Side-chain swaps in a minibinder against a hydrogenase maturation protease

The binder covered a mostly helical surface of its target, a hydrogenase maturation protease. Phenylalanine, leucine and methionine side chains formed a nonpolar patch there, bordered by several acidic residues and a few basic ones. Nothing was measured in the laboratory: every structure and every effect on binding was a computed prediction.

Target sequence: MLFVLSPLLRSKMGLRKLYVFGNEFLKDDSFALRVAEGLSGVDVVHCRRPDELMDEEGELLILDVIKGTDNIRIIKDIDEIKTRNLVSMHDFDLGFFLSLMKELGSPKKIKIIGIPEKGEEKEICKKVEQIINNI

Starting minibinder, 69 residues: DEEFKELIRKLLKLFREFFKEDGREDIREIENKVIKAFKKAGKEDIADKILEEMFEGFKKYREALKEAQ

Here is the predicted structure of the unmutated complex.
Amino acid sequence: MLFVLSPLLRSKMGLRKLYVFGNEFLKDDSFALRVAEGLSGVDVVHCRRPDELMDEEGELLILDVIKGTDNIRIIKDIDEIKTRNLVSMHDFDLGFFLSLMKELGSPKKIKIIGIPEKGEEKEICKKVEQIINNI
Amino acid sequence: DEEFKELIRKLLKLFREFFKEDGREDIREIENKVIKAFKKAGKEDIADKILEEMFEGFKKYREALKEAQ
């Protein structure tokens, strides 16, 4: 037998990783986590700090809440992260992390699926799944 | 590599201290810690720009909190 994949590795093989920021103990900072719990077909990774992304290669797909929108938006530009109406202190941490990596010569390529602050979790979850499947 | 990752973690920790007023450190102490970290890593030439990014982010965060009230 040349090799045997572990059961855990096989269960996650081929799934796209979705990085989700939030604090599950804060109602106002847990909406993205709750939406993510309803997603299927993705490997959801709960991140508490943006430095957890340092070792990740390739394009990072992130789920986060943004202020001032009724619709789901895709954000690719670090300057938009830094200047948008952000809801969570983790968003300022993420923006600084991305700036820091860029200034130190190791820019991260990202896509943020920005969801509204409020809404029906199941409806938003379904739209997020559609977006992930098309990108 | 590991030194690079340690610098990143240290700076993010200092950045979070700006957001947490109960951190009990003043801005001058944060500035000194950032400059010292960049000197130790041999990257003094970008320290001022990184400090600008930290302060700008902090100002925008505080403005966002005021508007939410």
């Amino acid at each position: 037998m040349l090799f045997v994949l572990s059961p855990l590795l096989r269960s996650k093989m081929g799934l796209r990783k979705l990085y989700v920021f939030g604090n599950e103990f804060l109602k106002d900072d847990s909406f993205a986590l709750r939406v993510a719990e309803g997603l299927s077909g993705v490997d959801v990774v709960h991140c508490r700090r943006p430095d957890e992304l340092m070792d990740e290669e390739g394009e990072l797909l992130i789920l986060d809440v943004i202020k001032g929108t009724d619709n789901i938006r895709i954000i690719k530009d670090i300057d938009e992260i830094k200047t948008r109406n952000l809801v969570s202190m983790h968003d300022f941490d993420l923006g600084f992390f991305l700036s820091l990596m860029k200034e130190l010569g190791s820019p991260k390529k990202i896509k943020i699926i920005g969801i509204p602050e409020k809404g029906e979790e199941k409806e938003i979850c379904k739209k997020v799944e559609q977006i992930i499947n098309n990108i | 590599d590991e030194e690079f990752k340690e610098l990143i973690r240290k700076l993010l920790k200092l950045f979070r201290e700006f957001f947490k007023e109960d951190g009990r450190e003043d801005i001058r102490e944060i500035e000194n810690k950032v400059i010292k970290a960049f000197k130790k890593a041999g990257k003094e030439d970008i320290a001022d720009k990184i400090l600008e990014e930290m302060f700008e982010g902090f100002k925008k965060y505080r403005e966002a909190l005021k508007e939410a009230q």

The starting binder met the target with its first and third helices. On helix 1, F4, I8, L11, L12, F15 and F19 lay along the patch formed by target M54, F92, F96, F97, L100, M101 and L104. Beside them, binder K5, R9 and R16 made salt bridges to an acidic rim of target D51, D55 and D93. On helix 3, binder I46, I50, M54 and Y61 added nonpolar contacts, while binder K49 paired with target E103 and binder E53 with target K82. This design served as the first running best.

As a result of E52->R/G57->F, both on helix 3, predicted affinity increased. Binder position 52 had no steady target contact as either glutamate or arginine. Binder G57 had only grazed target F92, whereas the new phenylalanine rested against target K82, F92, G95 and F96. Filling the space above a glycine with an aromatic ring was the likelier source of the gain, although the swaps were not tested separately. Both were carried forward in the new running best.

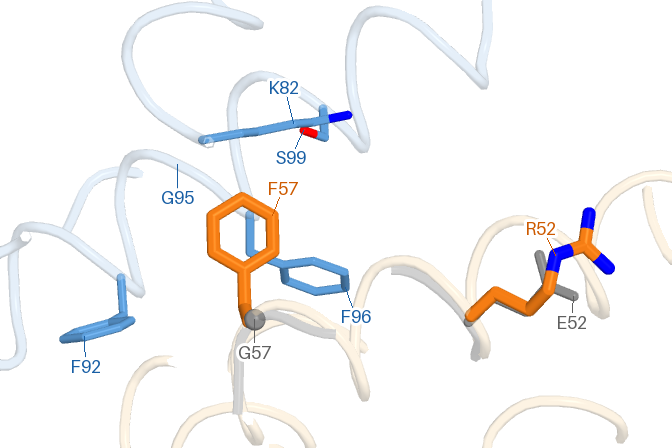
The G57->F and E52->R swaps with target K82, F92, G95, F96 and S99, showing old side chains in gray, new ones in orange and target residues in blue. Only one of the repeated predictions is pictured each time, with dashes for its possible hydrogen bonds; a bond that most other predictions lack is treated as absent in the text.

When F15->L was modeled, the complex with the target was destabilized. From helix 1, binder F15 had reached target F92, D93 and F96, but leucine reached only F96. Binder I50 also lost target F96, while binder F57 picked up target S99. Leucine kept the nonpolar character of the position but apparently could not cover the same surface as a flat ring.

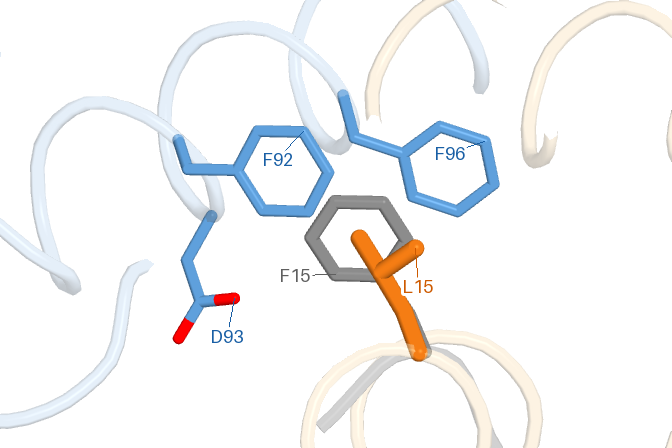
The F15->L swap beside target F92, D93 and F96.

The R9->L variant was predicted to bind far less strongly than the running best, and no reliable bound arrangement emerged. Binder R9, on helix 1, touched target M54 in the running best, a contact that does not by itself explain so large a loss. It had also paired with target D51 in the starting design, so a positive charge near the acidic rim may have mattered.

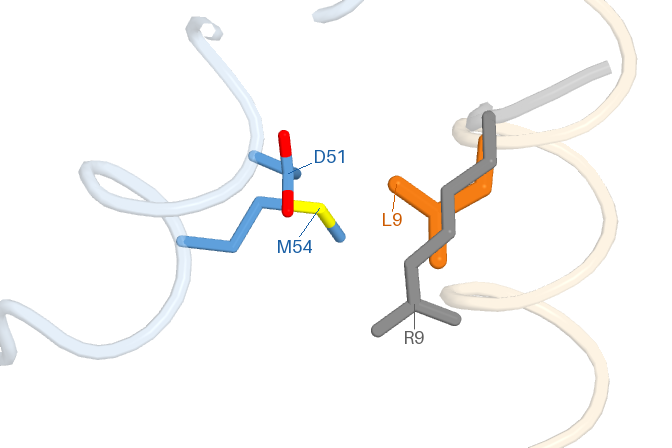
The R9->L swap with target D51 and M54.

For F15->K, the prediction was a large regression from the running best. The binder could no longer be placed with confidence, leaving no new contacts to inspect. Lysine removed the ring that had lain against target F92 and F96, and the cost of burying a charge there probably outweighed any attraction to target D93.

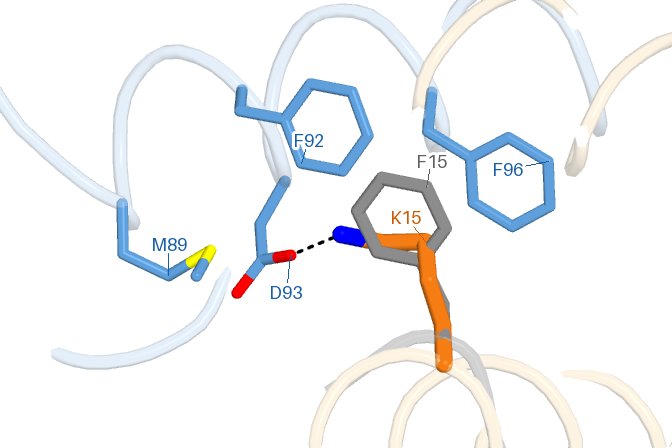
The F15->K swap among target M89, F92, D93 and F96.

As a result of L11->Y, computed affinity fell sharply. Binder L11, on helix 1, had rested on target L100, while the tyrosine variant gave no trustworthy complex. A plausible reading was that the space between the helix and the target could not hold a large ring with a polar tip.

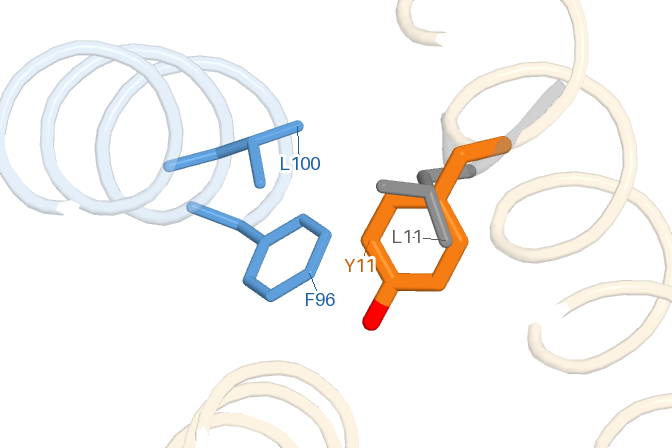
The L11->Y swap next to target F96 and L100.

Modeling I8->E/F57->I gave a less stable complex, with the binder in a different orientation. On helix 1, binder I8 had nestled among target M54, F97, L100, M101 and L104, and binder F57 had covered target K82, F92, G95 and F96. Neither replacement held a steady target contact. A carboxylate suits such a nonpolar pocket poorly, and isoleucine lacks the reach of phenylalanine, so either swap could have contributed.

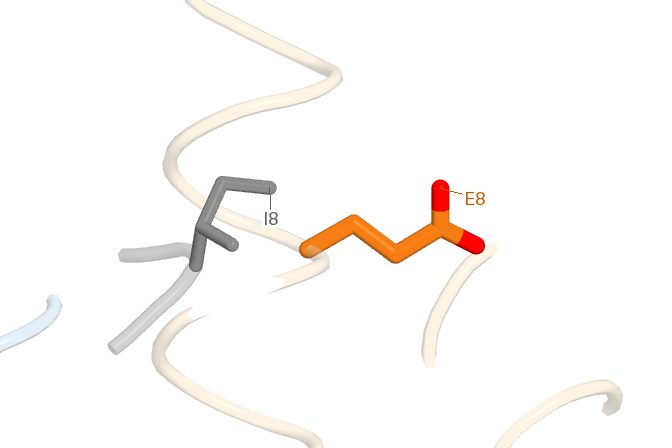
The I8->E swap, with the old binder laid onto the new pose and no target residue near enough to draw.

The I8->T/Y61->R variant appeared in the prediction to bind far more weakly than the running best, with no dependable placement on the target. Threonine offered less nonpolar surface to the pocket around binder position 8. Arginine put a charge where binder Y61, late in helix 3, had met target M89 and F92. Both swaps plausibly weakened nonpolar packing, but their shares could not be separated.

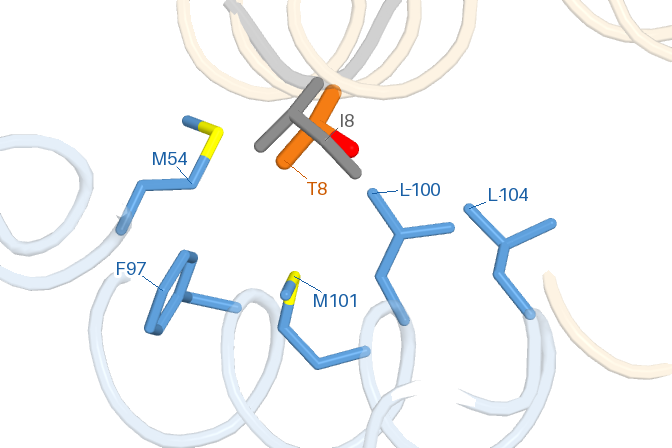
The I8->T swap among target M54, F97, L100, M101 and L104.

K49->Y registered as a predicted regression from the running best. Binder K49 had formed a salt bridge with target E103, and tyrosine stayed against that residue with a hydrogen bond instead. Farther along helix 3, binder F58 gained target F92 and binder L65 gained target V87. However, binder F15, I46 and I50 lost target D93, L104 and F96, respectively. The new contacts seemingly did not repay the loss of the charge pair and the older packing.

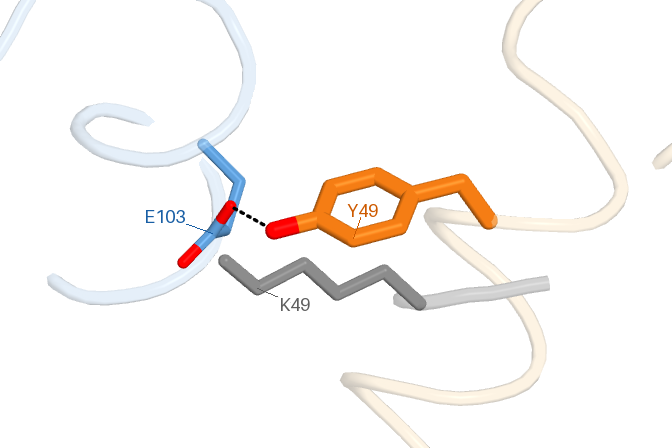
The K49->Y swap facing target E103.

With I8->Y/K49->R, predicted affinity dropped steeply, and no convincing complex was found. Arginine retained the positive charge that had paired with target E103, whereas tyrosine brought extra bulk and a hydroxyl to the pocket that binder I8 had filled. Crowding at position 8 was therefore the more natural suspect, though neither swap was tried alone.

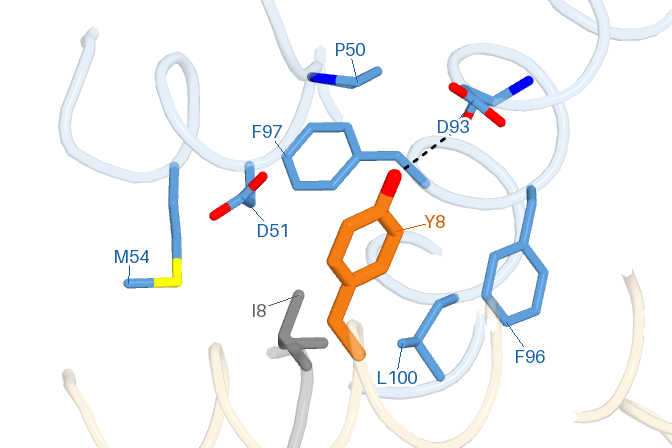
The I8->Y swap with target P50, D51, M54, D93, F96, F97 and L100.

When L12->H was modeled, the complex lost stability. Binder L12, in the middle of helix 1, had touched target D51, F96 and F97. Histidine kept target F96, met P50 and hydrogen-bonded to D93, but gave up D51 and F97. Neighboring contacts also shifted, with binder F15 leaving target D93 and binder R9 coming near the like charge of target R49. One hydrogen bond appeared to be a poor exchange for nonpolar contact with both target rings.

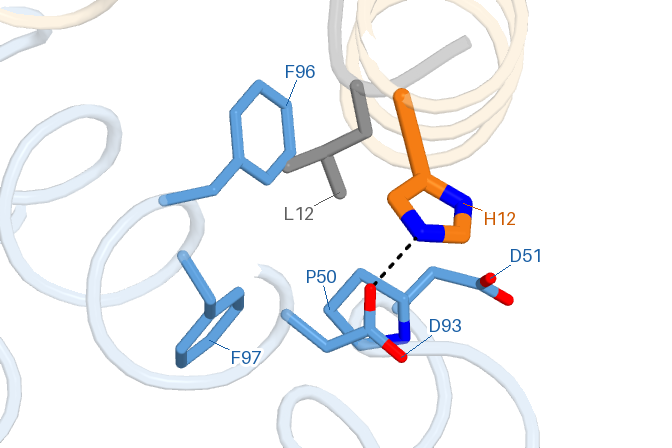
The L12->H swap beside target P50, D51, D93, F96 and F97.

The L11->Q/F15->M variant was expected to bind much less strongly than the running best, and its position on the target was left unresolved. Glutamine introduced a polar amide where leucine had met target L100, and methionine removed the ring beside target F92 and F96. The result agreed with the earlier losses at binder position 15, but could not be assigned to that swap alone.

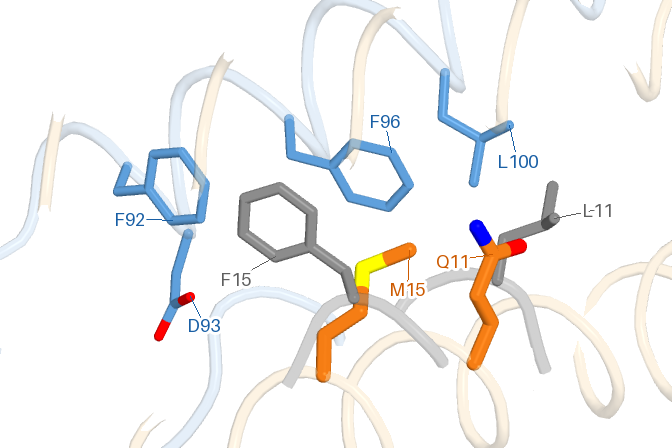
The F15->M and L11->Q swaps with target F92, D93, F96 and L100.

For K5->L/F57->N, the computed result was a large step back, with no credible bound structure. Binder K5, early in helix 1, had lain against target M54 and made a salt bridge to target D55, which leucine cannot form. Asparagine replaced the ring at binder position 57 with a short polar group. The loss could have come from the missing charge pair, the missing aromatic contact or both.

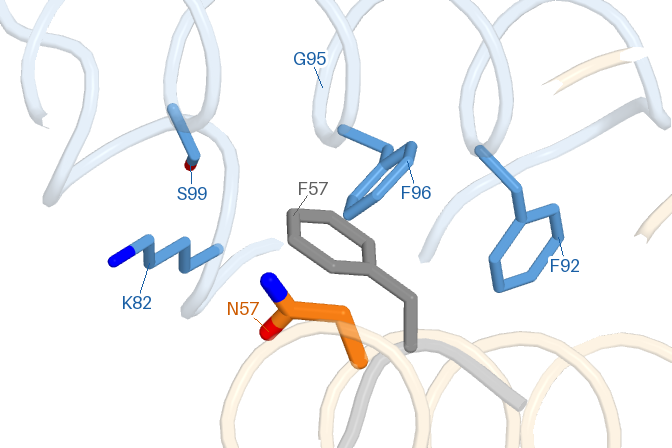
The F57->N swap, with the variant laid onto the earlier design's pose, near target K82, F92, G95, F96 and S99.

As a result of L12->D, predicted affinity decreased greatly, and the binder had no well-defined place on the target. Aspartate stripped away the nonpolar surface that had met target F96 and F97. In the former arrangement it would also have sat near target D51 and D93, so charge repulsion may explain why it fared worse than histidine.

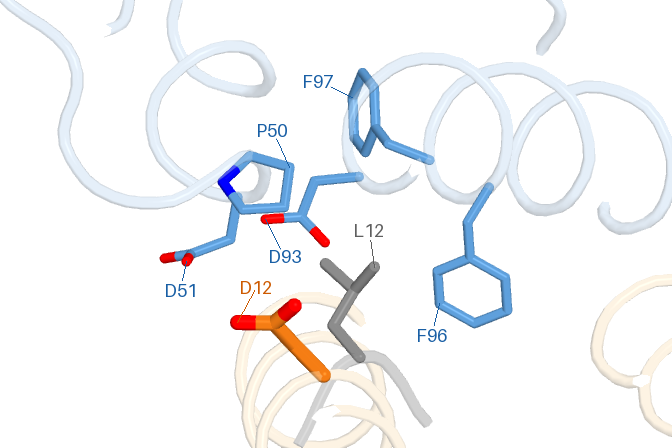
The L12->D swap among target P50, D51, D93, F96 and F97.

When L11->A was modeled, the complex was stabilized. Alanine still touched target L100, and new contacts appeared around it: F38 on binder helix 2 reached target L100, binder I46 reached target E103, and binder E53 reached target F96. Binder R16 no longer lay against target R49. Taken with the tyrosine result, this suggested that a small side chain at position 11 let the surrounding helices settle more closely onto the target. The variant became the running best.

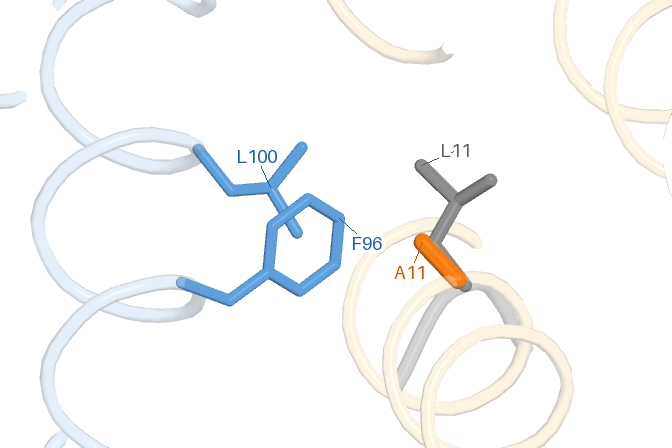
The L11->A swap next to target F96 and L100.

The I50->D/E53->A variant was predicted to bind far less tightly than the running best, and the binder shifted on the target. Binder I50 had contacted target F96, L100 and E103, while aspartate merely sat near the like charge of E103. Binder E53, though itself near target E103, had bridged to target K82 and touched F96, whereas alanine made no lasting contact. Lost packing, added repulsion and the broken salt bridge were all plausible causes.

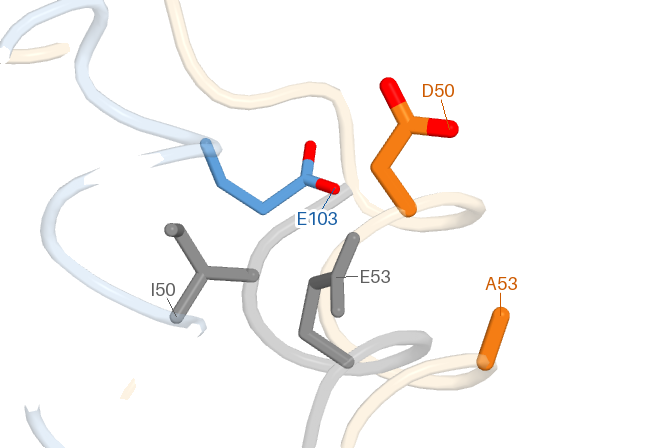
The I50->D and E53->A swaps near target E103, with the old binder laid onto the new pose.

L12->M/F19->M, both on helix 1, came out as a predicted improvement on the running best. Binder M12 kept leucine's contacts with target D51, F96 and F97, let go of P50, and added D93 and L100. Binder M19 touched target M89 and F92, as phenylalanine had. Binder R16 regained contact with target R49 and a salt bridge to D51, while binder L7, R9 and F15 lost target L104, M54 and M89, respectively. The flexible methionine at position 12 may have fitted the patch better, but no variant isolated it. Both swaps passed into the running best.

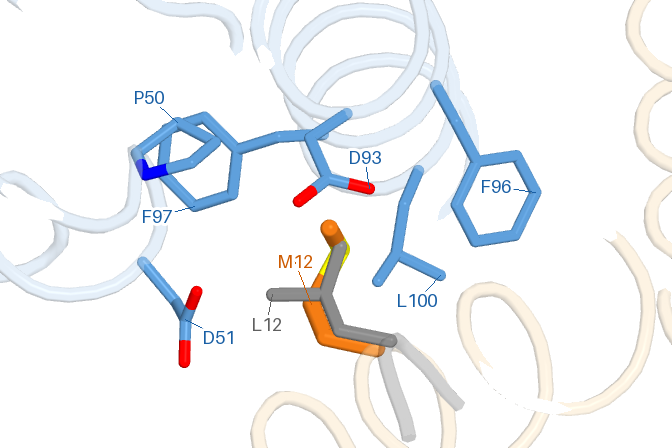
The L12->M swap with target P50, D51, D93, F96, F97 and L100.

After K60->L, predicted affinity held about level. Binder K60, on helix 3, had rested on target K82 and hydrogen-bonded to its backbone. Leucine lost that bond but touched both target K82 and F92. Elsewhere, binder E56 gained a salt bridge to target K82 and binder E53 met target S99, while binder M19 lost target F92. Gains and losses appeared to cancel, and the swap was not kept.

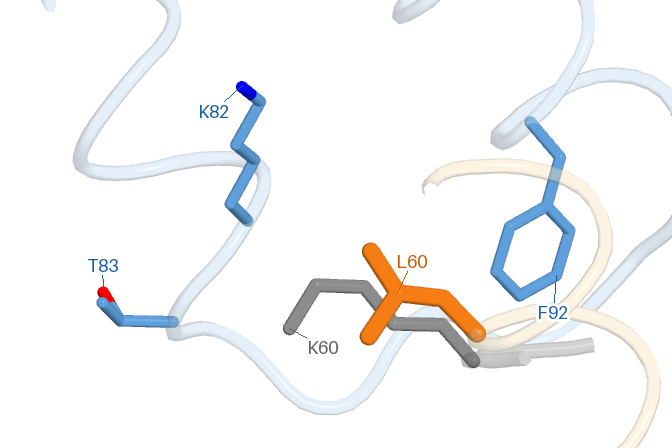
The K60->L swap beside target K82, T83 and F92.

The best design overall carried L11->A/L12->M/F19->M/E52->R/G57->F. It was predicted to bind far better than the starting design, and its interface was modeled with confidence.

Final sequence: DEEFKELIRKAMKLFREFMKEDGREDIREIENKVIKAFKKAGKEDIADKILREMFEFFKKYREALKEAQ

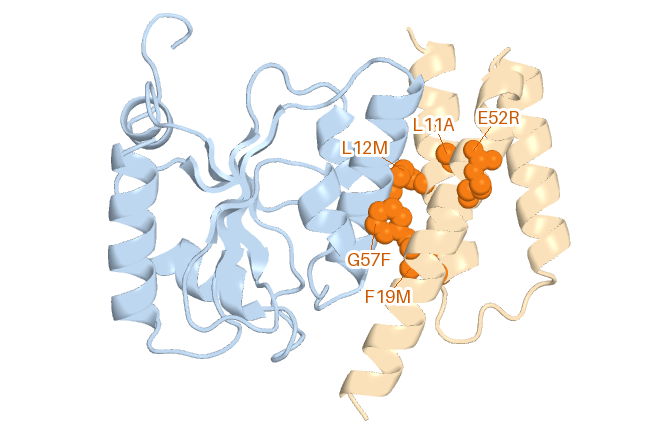
The whole final complex, with the target in pale blue, the binder in pale orange and the side chains that differ from the start as orange spheres.

Overall, the predictions favored close nonpolar coverage of target F92, F96, F97 and L100. On binder helix 1, this meant a small alanine at position 11, a nonpolar chain such as methionine at 12 and an aromatic ring at 15. Paired swaps gave less direct support for isoleucine at binder positions 8 and 50, phenylalanine at 57 and tyrosine at 61. Binder position 19 accommodated methionine, and position 60 took lysine or leucine about equally well.

Around the patch, the favored designs kept complementary charges: binder K5, R9 and R16 toward the acidic rim of target D51, D55 and D93, binder K49 against target E103, and binder E53 against target K82. The predictions argued against giving up those charges where that was tried, adding bulk at binder positions 8 or 11, removing the rings at 15 or 57, and placing polar or charged side chains at 8, 12, 15 or 50.